Designing a minibinder against chorismate lyase

The target is chorismate lyase from Pseudidiomarina, possibly a single domain of it: MLGNELPAEWNALEWAVQATVTHWQLAVKHPPQLEVLGCQVSRWMPHFSWCESGESLWLLQQLNDVYWLSEFRHAPTKELPATSNWRGLRLQRFSAQGQIIEVHHSPHHPQQLESFLKLRHPLRKPKMMELSHGRFYMSLQNPTEEVFIYQRAEGTLLVSAKQK

The starting binder has 64 residues: MKKTLLMVMINIYPYDEDDEYIPITITMVYRTDDGDIIIEETPKPVRYEDLDEIEAELDAELDQ

Backbone model:
Amino acid sequence: MLGNELPAEWNALEWAVQATVTHWQLAVKHPPQLEVLGCQVSRWMPHFSWCESGESLWLLQQLNDVYWLSEFRHAPTKELPATSNWRGLRLQRFSAQGQIIEVHHSPHHPQQLESFLKLRHPLRKPKMMELSHGRFYMSLQNPTEEVFIYQRAEGTLLVSAKQK
Amino acid sequence: MKKTLLMVMINIYPYDEDDEYIPITITMVYRTDDGDIIIEETPKPVRYEDLDEIEAELDAELDQ
Repeated sequence: MLGNELPAEWNALEWAVQATVTHWQLAVKHPPQLEVLGCQVSRWMPHFSWCESGESLWLLQQLNDVYWLSEFRHAPTKELPATSNWRGLRLQRFSAQGQIIEVHHSPHHPQQLESFLKLRHPLRKPKMMELSHGRFYMSLQNPTEEVFIYQRAEGTLLVSAKQK
Repeated sequence: MKKTLLMVMINIYPYDEDDEYIPITITMVYRTDDGDIIIEETPKPVRYEDLDEIEAELDAELDQ
């Protein structure tokens, strides 16, 4: 309920606010340390960092000298039209530097998702690994895709990363 | 003054399954030759089936 307070030294400029997401441009000389948000940061990809803290998923993107911070507070949940997208409701798509990052609200538990993908998309060769309690990593092939899954009581957030 | 497109972001907001158009916002981030950052944000209702084509068009701009 209370708003998020970012470190003053990030000099965050709020430039887009929606019910479930806020975006900031950060005016910093050095990469901001997301750990101050109270989360363990995942840095599996160049120029992208993310972490989950409380009810929010935080994404930090570095594009040259520009740092972009996004907070996804709650995935809005509505029934989608019939779709074959196993990742669920898409909330955001970034395209930069030859990479595509997507954020979804997943309707599946991670164990069910792995089994589903092995059955329905066996050529993707899904391999799931638990990183810590409620946090999972899944690799996919054909094409290569890395998936980070944050299981929450109110729903599961899924961050998908792939090359164009 | 020239500007170089660095990133395209699409945010997709809640919609009813019966809606013909879904609400998205397209954000284009550019860098000028002077090092300034320009952000252009465009609300654009789109048909769900058109998203793939729109994404491809935006990616093509990014690759220029």

The site is mostly β-sheet. The binder's first strand pairs with target L91, R93 and S95 through backbone hydrogen bonds. Its sheet covers a largely hydrophobic patch around target W15, L63, W68 and F94, while its helix brings acidic side chains to target R90, R93 and K164.

All structures and binding effects here are predicted by a model, and none comes from an experiment. Each round makes mutations in the template, meaning the best design so far, and is judged against it.

What does L6F+M7H do to the first strand? Binder L6 only grazes the target, while M7 rests on target L63, F94 and A96. The pair is expected to hurt badly. No reliable pose emerges, so contacts cannot show which mutation is responsible.

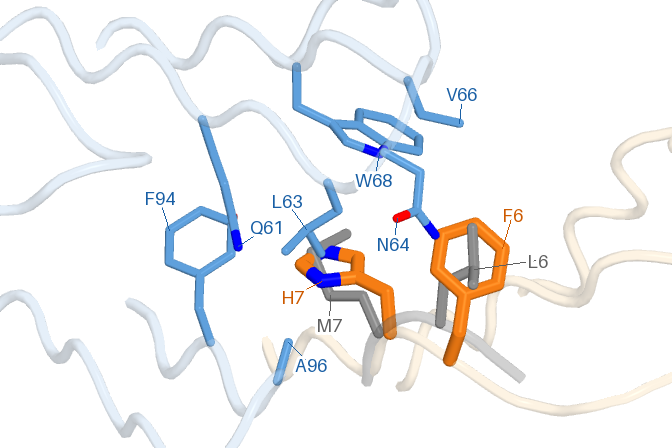
L6F+M7H near target L63, F94 and A96, with old side chains gray, new ones orange and target residues blue. The close-ups each come from a single predicted structure, whose polar contacts are dashed; the discussion ignores those that don't recur across predictions.

How does N11F+I37V fare? In the first strand, binder N11 hydrogen-bonds to target H23 and Q92, and in the third, I37 lies against target V66 and W68. This change is also expected to hurt greatly. F11 touches target W15, H23 and Q92 but cannot make those hydrogen bonds, and the shorter V37 loses target W68. Either loss could contribute.

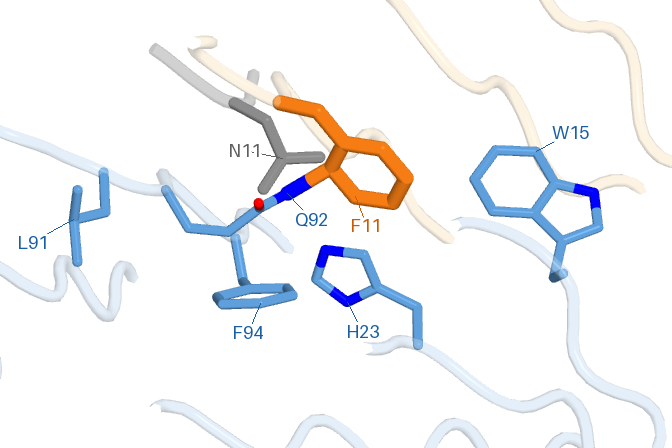
N11F among target W15, H23 and Q92.

What follows from V8E+R31T? Binder V8 pairs its backbone with target S95, and R31, in the second strand, forms a salt bridge with target D65. The mutations are expected to do considerable harm. The binder shifts: E8 now pairs with target R93 and forms a salt bridge with target R90, while T31 meets target W68. The altered strand register may be the cost, though either mutation could have caused it.

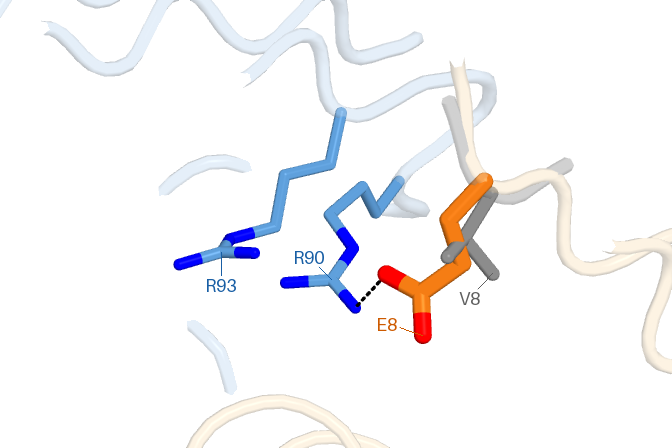
V8E beside target R90 and R93, with the old binder overlaid on the new pose.

What about D59Y+L62M in the helix? Binder D59 has a salt bridge to target R93 and a hydrogen bond to target S95, which binder L62 also touches. The result is expected to hurt severely, and the binder cannot be placed with confidence. Removing an acid from a positively charged region is a plausible cause, although the two mutations are not separated.

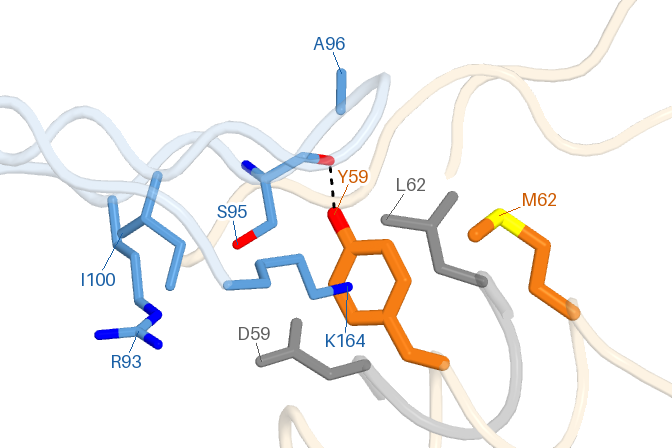
D59Y+L62M near target R93, S95 and K164.

How does the helix take E55D+L62K? Binder E55 forms salt bridges with target R90 and R93, and L62 leans on target S95. These mutations are expected to hurt, so the starting design remains the template. D55 keeps both bridges but sits near the acidic target E102. K62 hydrogen-bonds to the backbone of target S95 yet lies close to target K164, which loses its salt bridge with binder D63. Repulsion between like charges may outweigh the new bond.

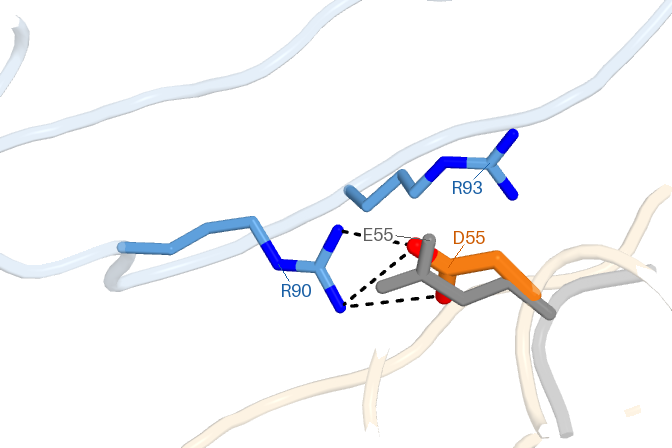
E55D facing target R90 and R93.

What happens with T27V+E55D? Binder T27, in the second strand, touches target W15, and E55 holds the same two arginines. This combination is expected to help and becomes the template. V27 swaps a hydroxyl for a methyl group and contacts both target W15 and W68, probably a better match for their aromatic rings. D55 again keeps its bridges. Since E55D appears in both rounds, the difference lies with its partners, T27V and L62K.

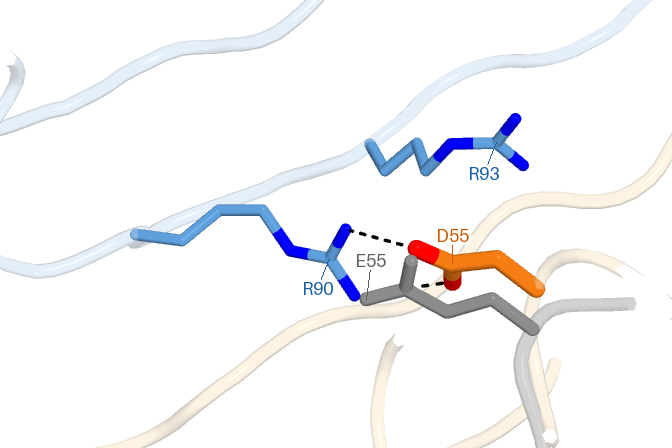
E55D with the side chains of target R90 and R93.

Does N11Q+I12Q make a difference? Binder N11 now touches target H23 and hydrogen-bonds to target Q92. Binder I12 lies against target R90 and L91, pairing with the latter's backbone. Little change is expected, and the template stays. Q11 moves its hydrogen bond to target H23, while Q12 keeps the pairing and adds bonds to target R90. Extra hydrogen bonds need not bring a gain, perhaps because polar groups give up water to form them.

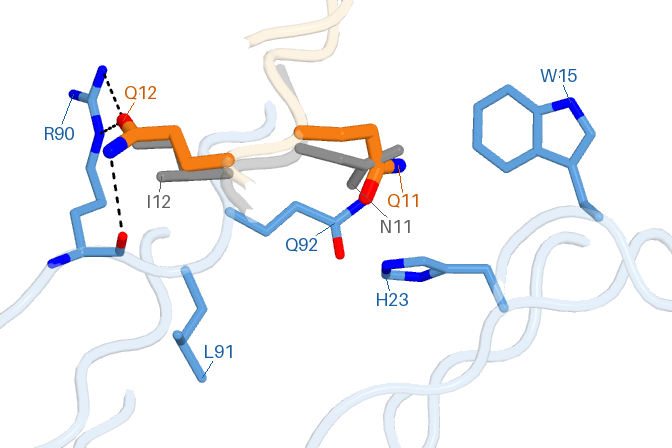
N11Q+I12Q near target H23, R90, L91 and Q92.

Where does V27L+Y48N lead? Binder V27 contacts target W15 and W68, and Y48, in the helix, skims target G88, L89 and R90. The pair is expected to hurt. L27 retains only target W15, and N48 has no lasting contact. Leucine may fit the two rings less well than valine, or the tyrosine may matter more than its light contact suggests.

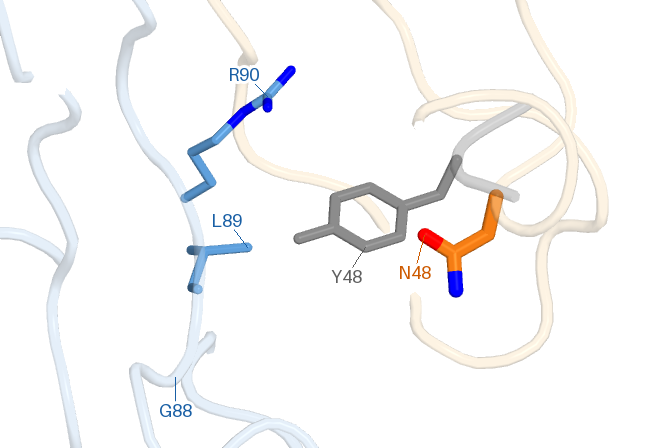
Y48N beside target G88, L89 and R90.

What comes of I12T+L51F? Binder I12 sits against target R90 and L91, and L51, in the helix, just brushes target R90. The change is expected neither to help nor to hurt, and it is not kept. T12 preserves the strand pairing and hydrogen-bonds to the backbone of target R90, while F51 stays marginal. Position 12 seems tolerant, possibly because its backbone does much of the work.

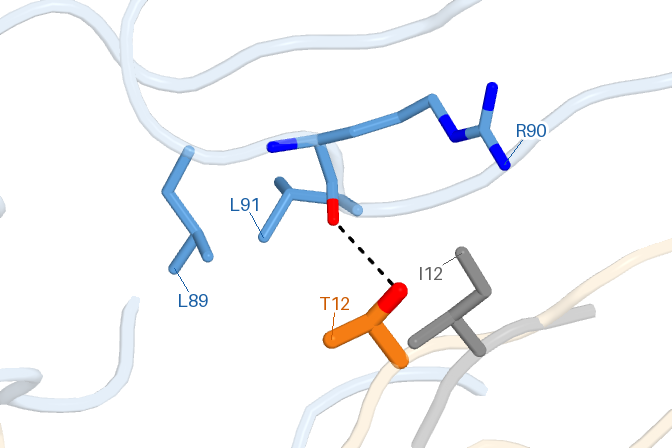
I12T next to target L89, R90 and L91.

How does I12V+V29F compare? Binder I12 has the contacts just described, and V29, in the second strand, scarcely reaches target V66 and W68. The mutations are expected to help, and both enter the template. V12 keeps the contacts of isoleucine, whereas F29 settles against target L63 and W68. Binder I37 also gains target L63 and N64. The larger ring probably fills space over the hydrophobic patch, though it is not tested alone.

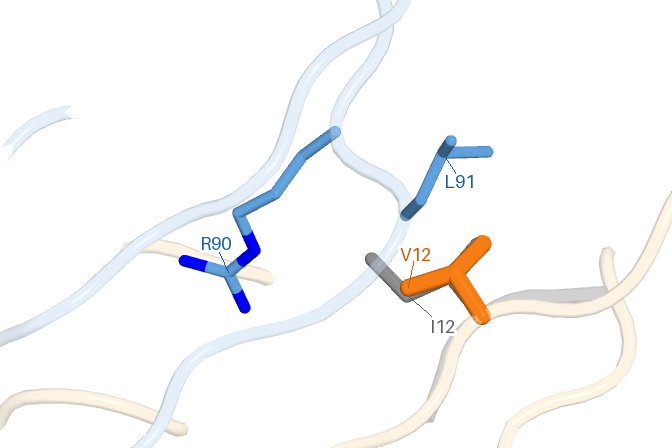
I12V against target R90 and L91.

What is the effect of I10A+D59N? Binder I10 pairs with the backbone of target R93. Binder D59 forms a salt bridge with that arginine and also contacts target S95 and K164. This pair is expected to hurt heavily, with no dependable pose to inspect. As with D59Y, the lost charge is a suspect, but alanine may also weaken the binder's strand.

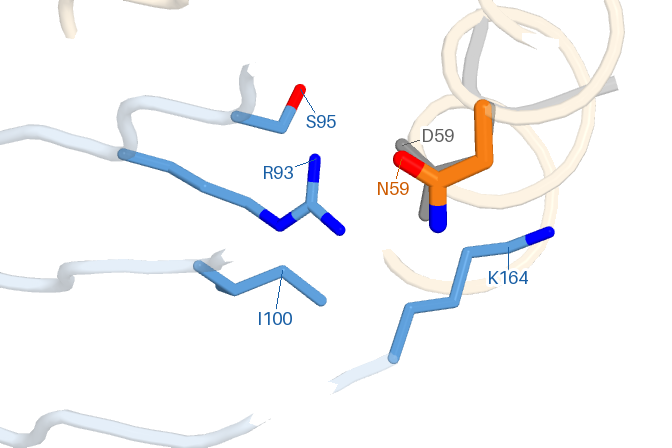
D59N near target R93, S95 and K164.

What does D16P+L51V bring? Binder D16, in a loop, forms a salt bridge with target K78, and L51 now rests on target R90. The change is expected to hurt. P16 makes no consistent contact, and V51 hardly reaches the arginine. Losing the bridge and loosening the helix contact could both contribute.

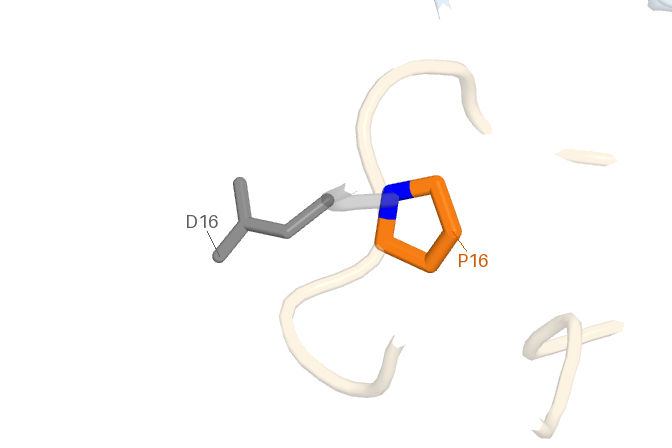
D16P, with the old binder overlaid on the new pose.

How does the sheet respond to F29I+E41P? Binder F29 covers target L63 and W68, while E41, in the third strand, touches and hydrogen-bonds to target W15. Together the mutations are expected to hurt. I29 keeps only target W68, and P41 has no steady partner. This fits the idea that position 29 benefits from a ring's reach, although proline, which lacks a backbone NH, may also disturb the strand.

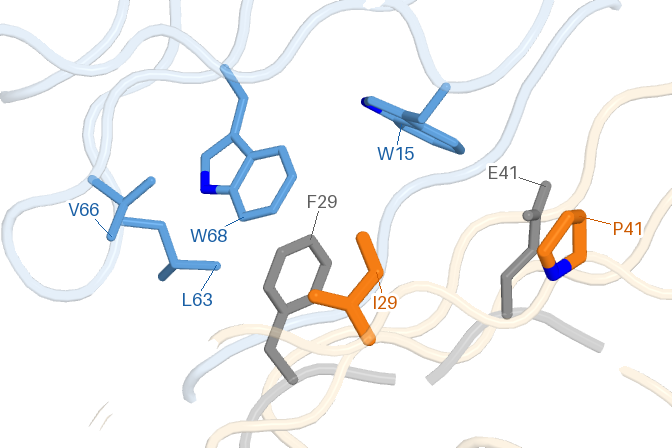
F29I+E41P near target W15, L63 and W68.

What changes with M9F+I39V? Binder M9 contacts target W68 and Q92, and I39, in the third strand, touches target W15. The pair is expected to hurt a great deal. V39 still meets that tryptophan, but F9 lies against target H23 and F94 instead, and binder F29 loses target L63. A rigid ring may fit here less easily than flexible methionine.

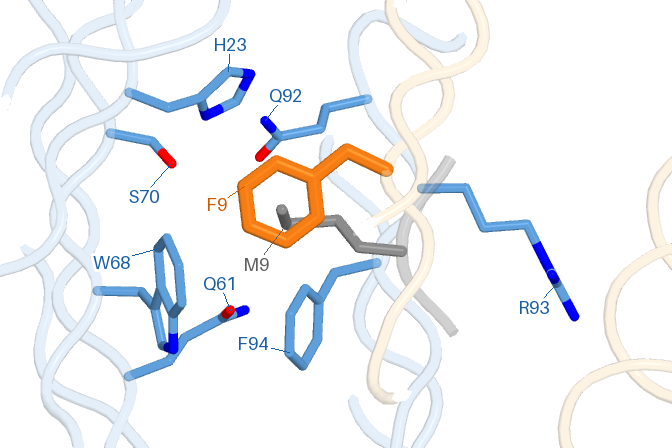
M9F among target H23, W68, Q92 and F94.

How does M7I+Y13S turn out? Binder M7 rests on target L63, F94 and A96, and Y13, further along the first strand, spreads across target A16, Q18, V21 and H23. The expected harm is large. I7 keeps the partners of methionine, whereas S13 retains only a glancing contact with target Q18. The missing tyrosine ring is therefore the likelier cause.

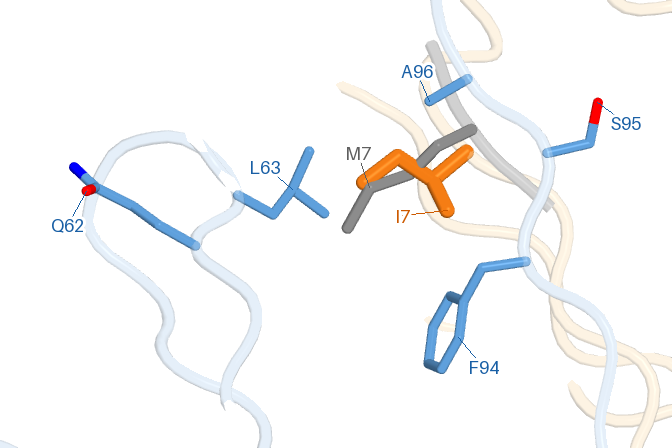
M7I beside target L63, F94 and A96.

And M7R+N11Y? Binder M7 occupies the same hydrophobic spot, while N11 touches target H23 and hydrogen-bonds to target Q92. These mutations are expected to hurt sharply. R7 bonds to target Q61 and leaves target L63 and F94. Y11 bonds to target H23, while binder Y13 loses target V21 and H23. Both aromatic replacements at position 11 accompany large setbacks, suggesting crowding, though a long, charged arginine may also suit its spot poorly.

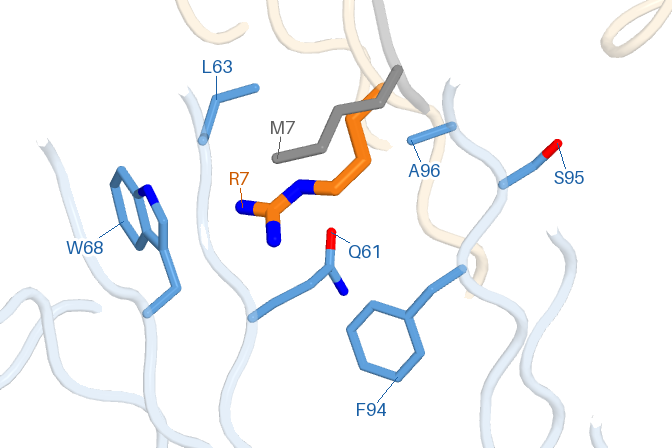
M7R near target Q61, L63, F94 and A96.

What results from Y13L+D55W? Binder Y13 covers target A16, Q18, V21 and H23, and D55 bridges target R90 and R93. The combination is expected to hurt badly and yields no trustworthy pose. It removes both a broad aromatic contact and a complementary charge, and either could account for the outcome.

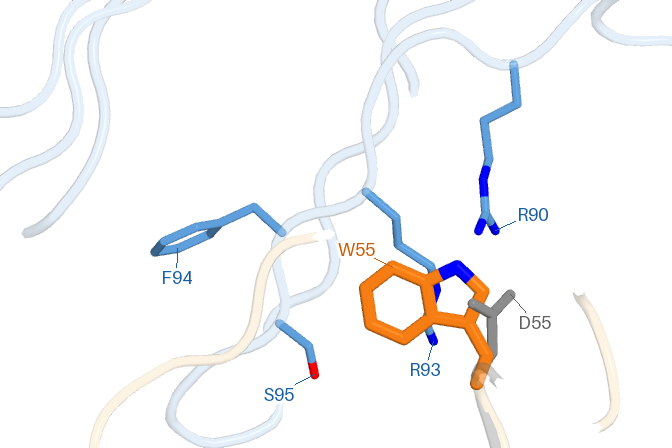
D55W near target R90 and R93, with the variant overlaid on the earlier design's pose.

What does M7G+V8D do? Binder M7 lies on target L63, F94 and A96, and V8 pairs with the backbone of target S95. The pair is expected to help and becomes the template. G7 makes only faint contact, and D8 preserves the pairing. Elsewhere, binder F29 gains target F94, binder I39 gains target Q25, and binder D59 forms a salt bridge with target K164. Removing methionine may let the sheet settle differently, and the added acid may suit the target's basic residues, but the contacts at the mutated positions do not explain the gain.

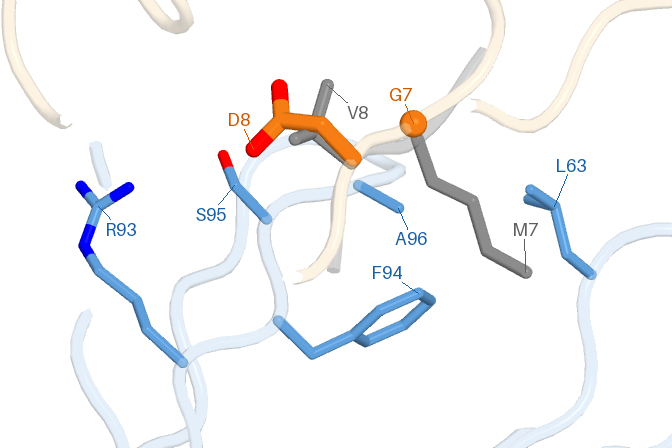
M7G+V8D near target L63, R93, F94 and S95.

The best design carries M7G+V8D+I12V+T27V+V29F+E55D. It is predicted to be far better than the start, and its interface is modelled with confidence.

Its sequence is: MKKTLLGDMINVYPYDEDDEYIPITIVMFYRTDDGDIIIEETPKPVRYEDLDEIDAELDAELDQ

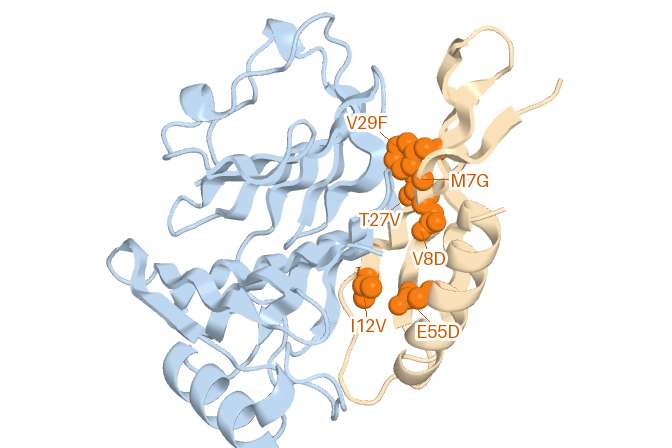
The final complex, with the target pale blue, the binder pale orange and side chains that differ from the start as orange spheres.

The predictions favor a binder whose positions 8, 10 and 12 pair through the backbone with target S95, R93 and L91. Position 12 accepts isoleucine, valine, threonine or glutamine. Along that strand, they favor flexible methionine at 9, an amide at 11 beside target H23 and Q92, and tyrosine at 13 across target A16, Q18, V21 and H23. Position 7 needs no side chain, at least with aspartate at 8.

Over target W15, L63, V66, W68 and F94, the preferred binder surface is hydrophobic, with valine at 27, phenylalanine at 29 and isoleucines at 37 and 39. On the helix, acids at 55, 59 and 63 complement target R90, R93 and K164.

Because the mutations come in pairs, single-position preferences remain inferences. With that caution, the predictions argue against aromatic rings at binder positions 9 and 11, smaller residues at 13, loss of the acid at 55 or 59, lysine at 62, prolines at 16 and 41, and changes that shift the strand out of register.